# Reshaping an antibody interface against a BACON domain protein

The target was a BACON domain-containing protein from Hymenobacteraceae: MRKILPLLALVTFVLFSACEDDPEEHQVRYEFTSDKADQYRMDYAITSNSESTETVNGTTWSKTVSIPDEEGVGNPTIAAVTVYPPATWVNTPTSAKIKLTIYVDGAVATSRDATLTGSDFNLGIRELASF

The starting binder was an antibody Fv: VH: EVQLVESGGGLVKPGGSLRLSCAASGFTFSKFNMNWVRQAPGKGLEWVGRIKSKKNGAPTDYAAPVKGRFTISRDDSKNTLYLQMNSLKSEDTAVYYCTTYEKKRRQKIELSYWGQGTLVTVSS VL: QSVLTQPPSVSGAPGQRVTISCTGSSSNVRWYFPWYWYQQLPGTAPKLIIYGNHHRPSGVPDRFSASKSGPSASLAITGLQAEDEADYYCQSFLWDGSAYWVFGTGTKVTVL

Backbone model:
């Protein structure tokens, strides 16, 4: 089990939220799965206004980040993840069945199944959650 | 009581410059992301841009029509938001509002705060 | 520029229901949320009437409600009253490494 941060924080937050001020950060976990092993590029939000990039070699990837709460700041808190196929898929029939999932504070916020192809090279396939 | 008061609007020639101010009170200004929204006479609302709090590094984002011409800044010691407008065009004629949201997570409510606006007229 | 389309106007008699649609462009529509709605009375600043897709701030009557479906949002006003005559704007966000505000084109509500 790779959900240690969300589980502990979520349980404490849910059970005792009436006794605490709102948290300053949210624990966000991004998950990617594919039915085809390949080299994927993942862009994922690390704050509501910045992203980080990782390369995936295989069929699965996950990343947990703490995203600062936009509380009192006039914008929703945003989590976002995008997957890009490798350049070798461009102009080929290559495809993969993929899933992108975003967890916020230990709970599934959203999930998307899609078919990733070489035509997604420039824009990728993206999933978003606000909270 | 939260208040946002814009000032510095007026008549300016095309190509000119103008600096708007937004004086904030009734909340901890330094913790808030602040936005500028404009409304041309008889037209709809248009987002101009935003500056985030210093805690977030005070990054700015702008709508495409103003990018490169307008600059948003803040002075937390004076609780004041600024909009520097350069290379003004007739299509920049509008009432300019400063605005923000307060998210009260514990109560699960959001509040929106707006000033009364200041008119900028760019004469052709 | 704006990618959120609203009807220019809607009208109804007192006591009737009116609805206002707000529709994002098909490209990138999954990043239009949450939805906000504003009421703007003549000569005044906008007032928030719906946040987080369907929640009402304190003091907003329950005859205002909103919903979303896919790339679209809808505001409903039931029991239409003369004071509801105003301009109404939806607002949401476009994500492109940062959250950009997007307002709808605006709808004038006329009470007959």
């Amino acid at each position: 089990m790779r959900k240690i941060l969300p589980l502990l924080a979520l349980v404490t937050f849910v059970l005792f939220s009436a006794c605490e001020d709102d948290p300053e950060e949210h624990q966000v976990r991004y998950e990617f799965t594919s039915d085809k092993a390949d080299q994927y590029r993942m862009d994922y939000a690390i704050t509501s206004n910045s992203e980080s990039t990782e390369t995936v070699n295989g069929t699965t990837w996950s990343k947990t980040v703490s995203i600062p709460d936009e509380e009192g700041v006039g914008n929703p808190t945003i989590a976002a993840v995008t997957v890009y196929p490798p350049a070798t898929w461009v102009n080929t029939p290559t495809s993969a069945k993929i899933k992108l999932t975003i967890y916020v504070d230990g709970a599934v916020a959203t999930s998307r199944d899609a078919t990733l192809t070489g035509s997604d090279f420039n824009l990728g396939i993206r999933e978003l959650a606000s909270f | 009581e939260v208040q946002l008061v814009e000032s510095g609007g007026g008549l300016v020639k095309p190509g000119g410059s103008l600096r708007l101010s937004c004086a904030a009170s009734g909340f901890t200004f330094s913790k808030f992301n602040m936005n500028w929204v404009r409304q041309a006479p008889g037209k709809g609302l248009e987002w101009v841009g935003r500056i985030k709090s210093k805690k977030n590094g005070a990054p700015t984002d702008y709508a495409a029509p103003v990018k490169g011409r307008f600059t948003i800044s803040r002075d937390d010691s004076k609780n004041t938001l600024y909009l520097q407008m350069n290379s003004l065009k007739s299509e920049d004629t509008a009432v300019y509002y400063c605005t923000t949201y307060e998210k009260k997570r514990r109560q699960k409510i959001e509040l929106s705060y707006w000033g009364q606006g200041t008119l900028v007229t760019v004469s052709s | 520029q704006s990618v959120l389309t609203q009807p220019p106007s809607v009208s109804g008699a007192p006591g009737q229901r009116v609805t206002i649609s707000c529709t994002g462009s098909s490209s990138n529509v999954r990043w239009y949320f949450p939805w906000y709605w504003y009421q703007q009375l003549p000569g005044t600043a906008p007032k928030l009437i719906i946040y987080g897709n369907h929640h009402r701030p304190s003091g907003v009557p329950d005859r205002f409600s909103a919903s979303k479906s896919g790339p679209s949002a809808s505001l409903a006003i039931t029991g239409l009253q003369a004071e509801d005559e105003a301009d109404y704007y939806c607002q949401s966000f476009l994500w492109d490494g940062s959250a950009y505000w997007v307002f709808g084109t605006g709808t004038k509500v006329t009470v007959l």

The site joined an acidic target loop, running from D69 to P76, with strands carrying I78, R126, L128 and S130. The heavy chain (HC) mainly met the loop and the light chain (LC) mainly covered the strands. Binder residues are marked HC or LC, and all others belong to the target. Numbering is sequential along each chain and follows no antibody scheme. All structures and outcomes here were computed, not measured.

## The heavy chain and the acidic loop

Design 1 changed HC Y to H at position 101 (CDR-H3) and LC S to N at position 98 (CDR-L3). Predicted affinity increased, making this the current lead. The tyrosine had rested against G74 with a backbone-to-backbone hydrogen bond, and histidine made the same contacts with V73. LC N98 stayed against N49, while HC K103 lost a hydrogen bond to F131. These contacts did not clearly explain the gain.

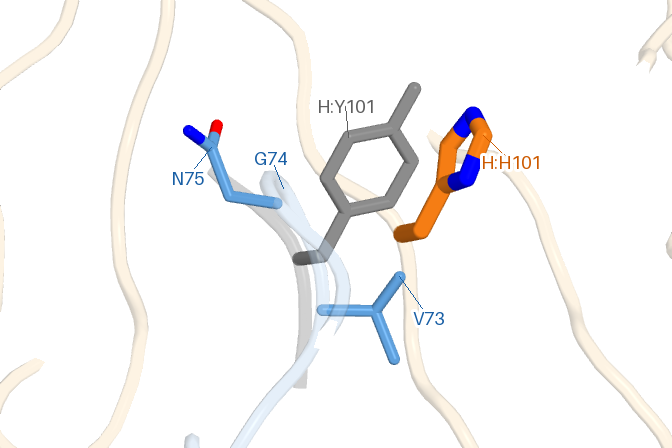
HC Y to H at position 101, with the old side chain gray, the new one orange, and target V73, G74 and N75 blue. Each close-up shows one of several predicted models, with close polar atoms joined by dashes; the text counts only contacts that most of the models share.

Design 2 combined HC R to G at position 50 and N to Y at position 56 (CDR-H2) with HC R to S at position 105 (CDR-H3). It ranked lower. In the current lead, HC R50 lay against N75, HC N56 grazed E70, and HC R105 formed a salt bridge with D69. The variant could not be placed reliably, but removing positive charges beside an acidic loop plausibly hurt.

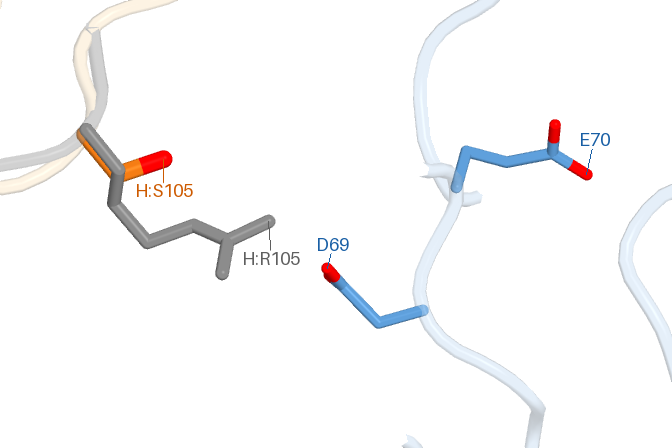
HC R to S at position 105, overlaid on the earlier pose, near target D69 and E70.

Design 3 changed HC R to K at position 105 and E to F at position 110 (CDR-H3), plus LC F to S at position 93 (CDR-L3). It was a poorer predicted binder, with an uncertain pose. Lysine kept the charge that had paired with D69, though with shorter reach. HC E110 had only brushed V73, while serine removed the LC ring lying against N75 and P76.

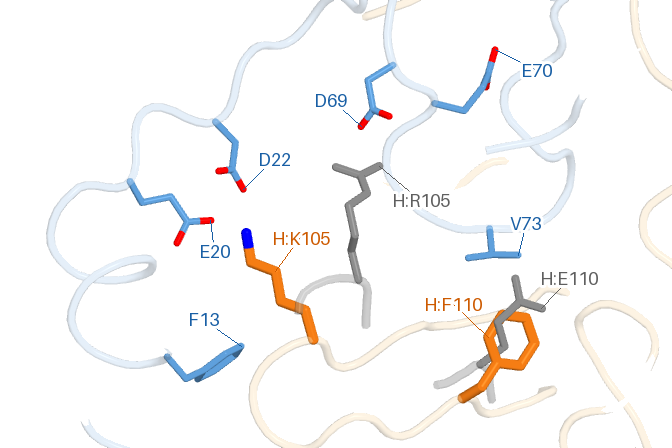
HC R to K at position 105 and E to F at position 110, overlaid on the earlier pose, with target D69, E70 and V73.

Design 4 carried HC K to A at position 55 (CDR-H2), with HC H to Y at position 101 and E to V at position 102 (CDR-H3). Predicted affinity decreased, and no dependable pose emerged. HC H101 had bonded to V73, which HC E102 scarcely reached. Alanine could not replace the salt bridges from HC K55 to E24 and E71, one possible cause.

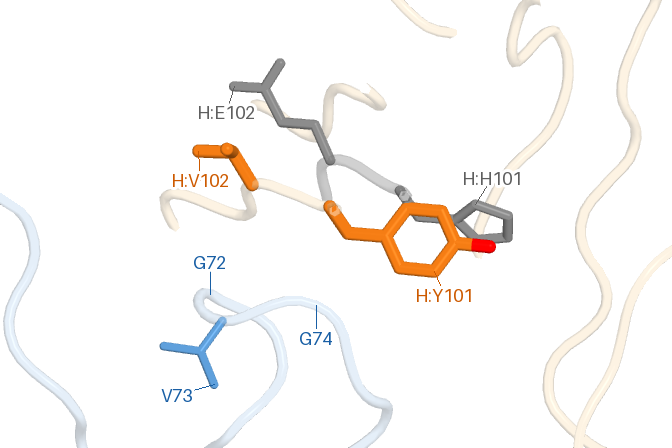
HC H to Y at position 101 and E to V at position 102, beside target G72, V73 and G74.

## Where the loop meets the strands

Design 5 changed HC N to V at position 33 (CDR-H1), with LC N to F at position 28 and F to Y at position 33 (CDR-L1). It ranked lower, and its contacts were unresolved. Valine lacked the amide that had hydrogen-bonded to E70. LC N28 had only skimmed R126, while tyrosine added a polar hydroxyl to a ring seated against L128 and S130.

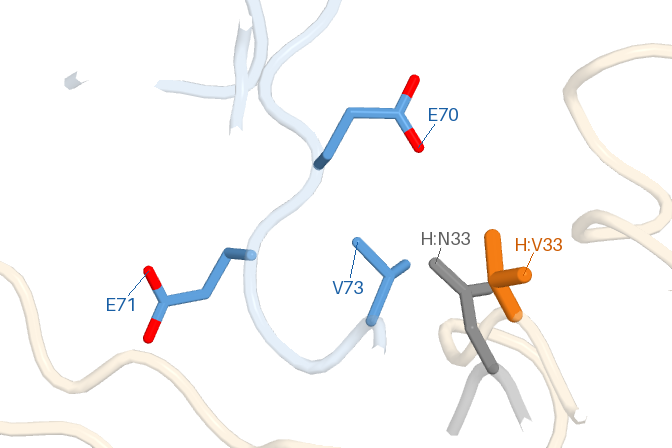
HC N to V at position 33, near target E70, E71 and V73.

Design 6 made HC F to P at position 32 (CDR-H1), HC H to K at position 101 and LC F to W at position 33. The modelled interface deteriorated, leaving no trustworthy pose. HC F32 had lightly touched G72 and V73. Proline might have distorted that binder loop, lysine might have unsettled the V73 contact, or tryptophan might have crowded L128.

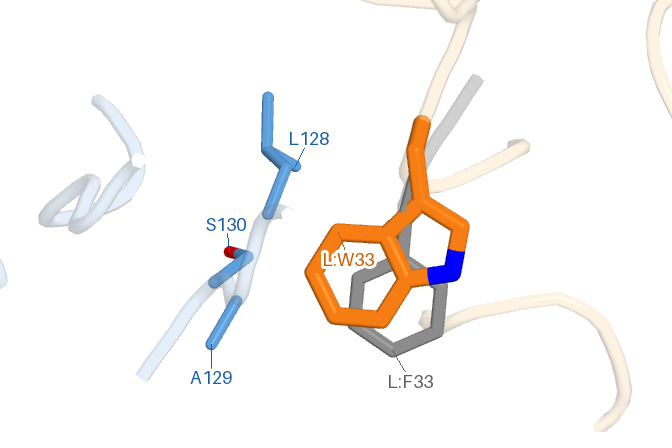
LC F to W at position 33, beside target L128, A129 and S130.

Design 7 joined HC H to L at position 101 with LC N to S at position 28 and LC W to V at position 101 (CDR-L3). Predicted affinity decreased sharply. LC W101 had lain against G74 and hydrogen-bonded to its backbone, a bond that a valine side chain cannot make. With no reliable pose, that loss could not be separated from the changes beside V73 and R126.

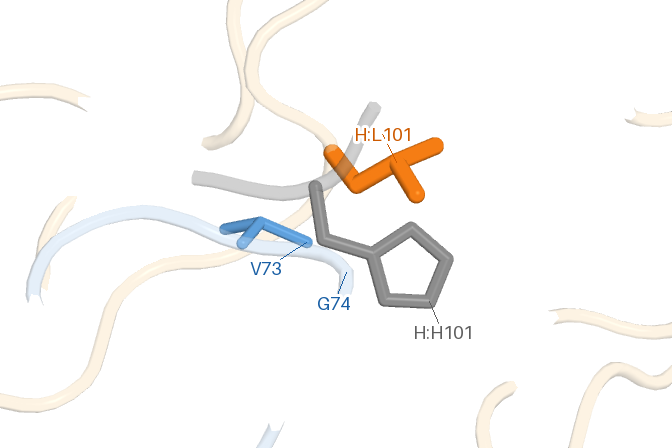
HC H to L at position 101, with target V73 and G74.

Design 8 paired HC H to F at position 101 with LC R to V at position 30 (CDR-L1). It ranked about the same, so design 1 remained the current lead. Phenylalanine moved the packing and backbone bond from V73 to G74, and valine gave up a marginal contact with R126. Elsewhere, gains at V73 and E127 may have offset losses at P76 and S50.

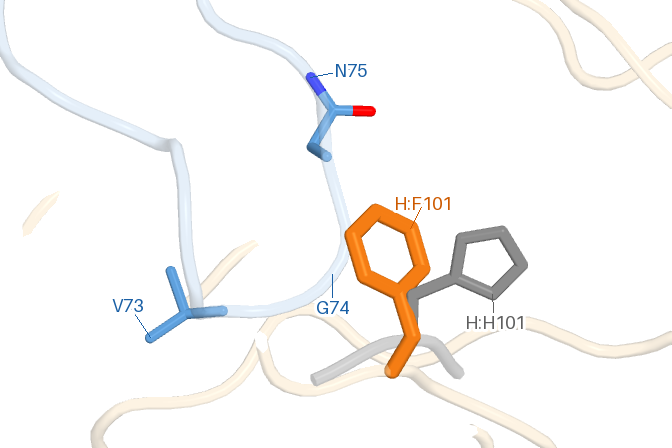
HC H to F at position 101, with target V73, G74 and N75.

Design 9 changed HC F to Y at position 32 and HC R to S at position 50, giving a poorer predicted binder. Its placement was uncertain. Tyrosine added a hydroxyl near G72 and V73, and serine removed the long side chain that had met N75. Design 2 had also lost this arginine, which suggested a role for it without isolating one.

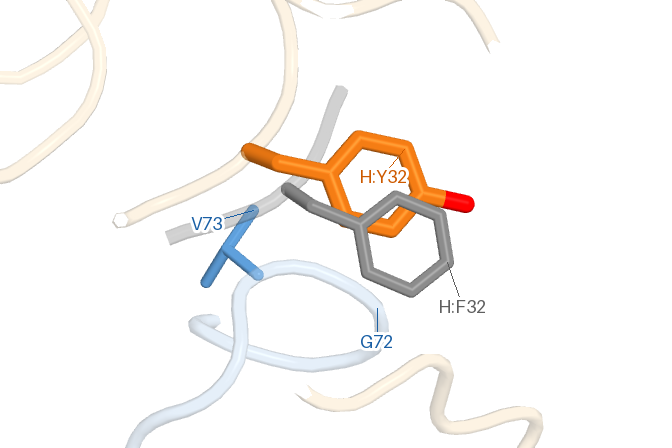
HC F to Y at position 32, near target G72 and V73.

## The light-chain loops and their neighbours

Design 10 changed LC V to N at position 29 (CDR-L1) and LC A to L at position 99 (CDR-L3). The modelled interface improved greatly, and this became the current lead. Alanine had hardly reached S48, N75 and I78, whereas leucine settled against N75, P76 and I78, probably filling spare room. Neither residue at LC position 29 held a steady contact. Other contacts shifted too, including a new salt bridge from LC R30 to E127, so leucine could not take sole credit.

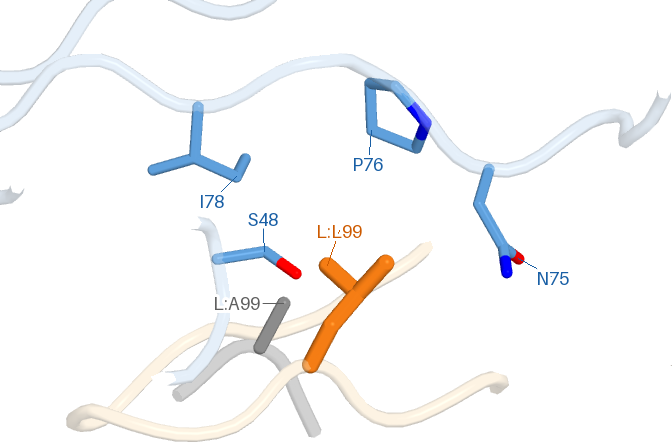
LC A to L at position 99, among target S48, N75, P76 and I78.

Design 11 altered CDR-L1 with LC N to K at position 28, P to Y at position 34 and Y to N at position 36. It ranked higher and was carried forward. Where asparagine had made no steady contact, LC K28 formed a salt bridge with D120 and bonded through its backbone to R112. LC Y34 leaned on P76, whereas proline had grazed S130, and LC N36 newly brushed G74. LC N29 also gained hydrogen bonds to the L123 and G124 backbones. Together these apparently outweighed lost contacts with E127 and L128.

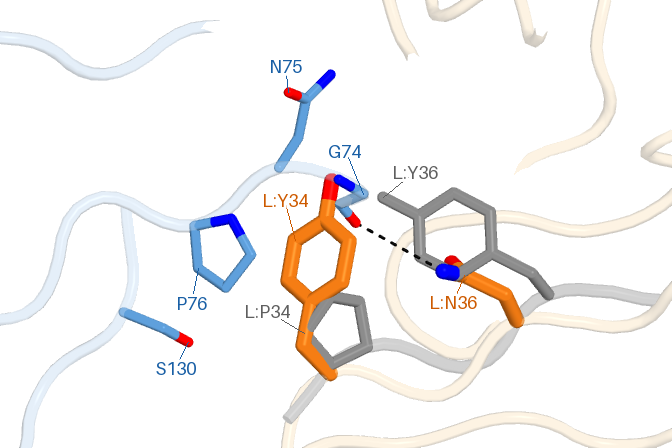
LC P to Y at position 34 and Y to N at position 36, with target G74, N75, P76 and S130.

Design 12 introduced LC N to H at position 29 and LC W to Q at position 101. Predicted affinity increased, and both substitutions were kept. Histidine retained hydrogen bonds to G124 and R126, lost others, and packed against L123 instead of I125 and R126. LC W101 by then only skimmed G74, which may have made it easier to replace than in design 7. Glutamine made no steady contact, but LC W95 and LC L99 both gained packing against S48.

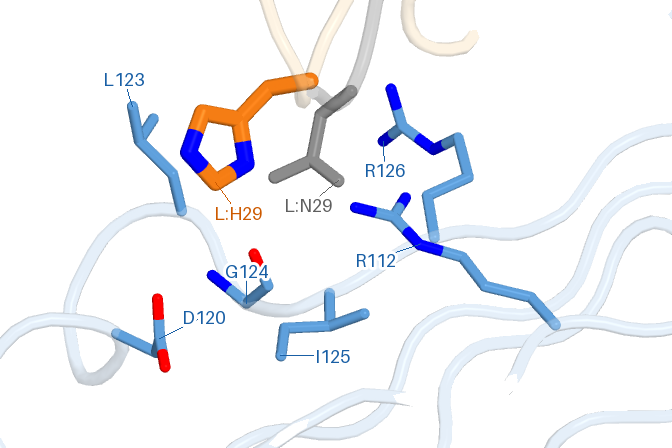
LC N to H at position 29, near target L123, G124, I125 and R126.

Design 13 combined HC H to F at position 101, HC R to K at position 106 (CDR-H3) and LC W to S at position 31 (CDR-L1). It ranked far lower. Phenylalanine preserved the current lead's backbone bond, now with G74, but lysine lost the D21 contact and serine abandoned R126, E127 and L128. Since phenylalanine had been tolerated in design 8, those losses seemed the likelier cause.

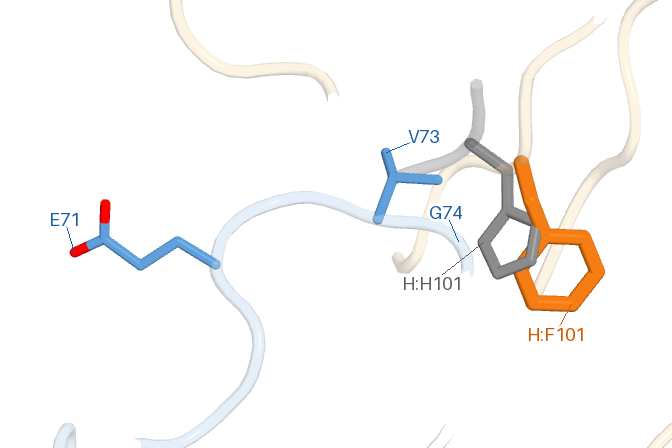
HC H to F at position 101, beside target E71, V73 and G74.

Design 14 changed LC F to W at both position 33 and position 93. The modelled interface deteriorated markedly. LC W33 kept the packing against I78, L128 and S130 and added a hydrogen bond to S130, while LC W93 reached N75 as well as P76. The contacts did not explain the decline, though the larger rings may have caused strain.

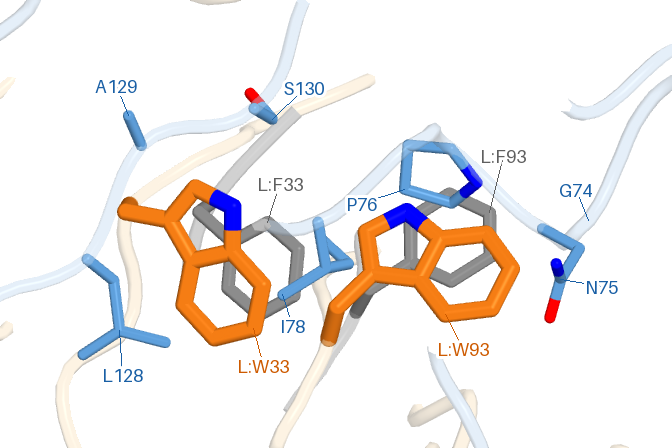
LC F to W at positions 33 and 93, with target N75, P76, I78, L128 and S130.

## The interface as a whole

Design 12 was the best overall and a far better predicted binder than the start. It carried the substitutions of designs 1, 10, 11 and 12: VH: EVQLVESGGGLVKPGGSLRLSCAASGFTFSKFNMNWVRQAPGKGLEWVGRIKSKKNGAPTDYAAPVKGRFTISRDDSKNTLYLQMNSLKSEDTAVYYCTTHEKKRRQKIELSYWGQGTLVTVSS VL: QSVLTQPPSVSGAPGQRVTISCTGSSSKHRWYFYWNWYQQLPGTAPKLIIYGNHHRPSGVPDRFSASKSGPSASLAITGLQAEDEADYYCQSFLWDGNLYQVFGTGTKVTVL

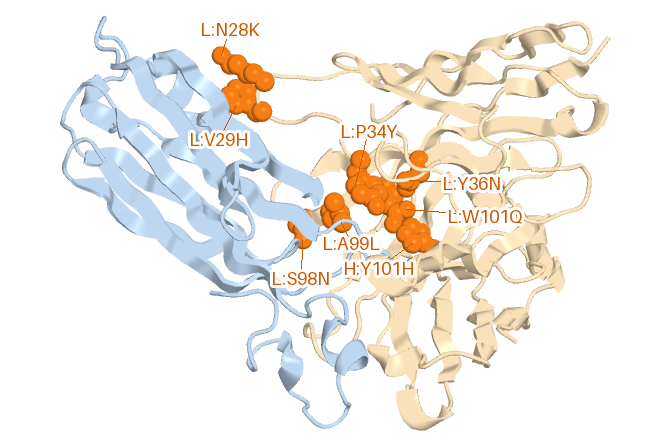
The final complex, with the target pale blue, the binder pale orange, and side chains that differ from the start as orange spheres.

Along the acidic loop, the predictions favored positive side chains at HC 52, 103 and 105, a hydrogen-bonding amide at HC 33, and backbone pairing from HC 101. Across the strands and P76, they favored aromatic packing from LC W31, F33, Y34, F93 and W95, with leucine at LC 99 beside S48 and N75. At the edge, they favored lysine at LC 28 facing D120 and histidine at LC 29 against L123.

Designs fared worse when they removed HC positive charges, replaced LC W31 or F93 with serine, or enlarged LC F33 or F93. Because substitutions always came in groups, each of these preferences remained an inference.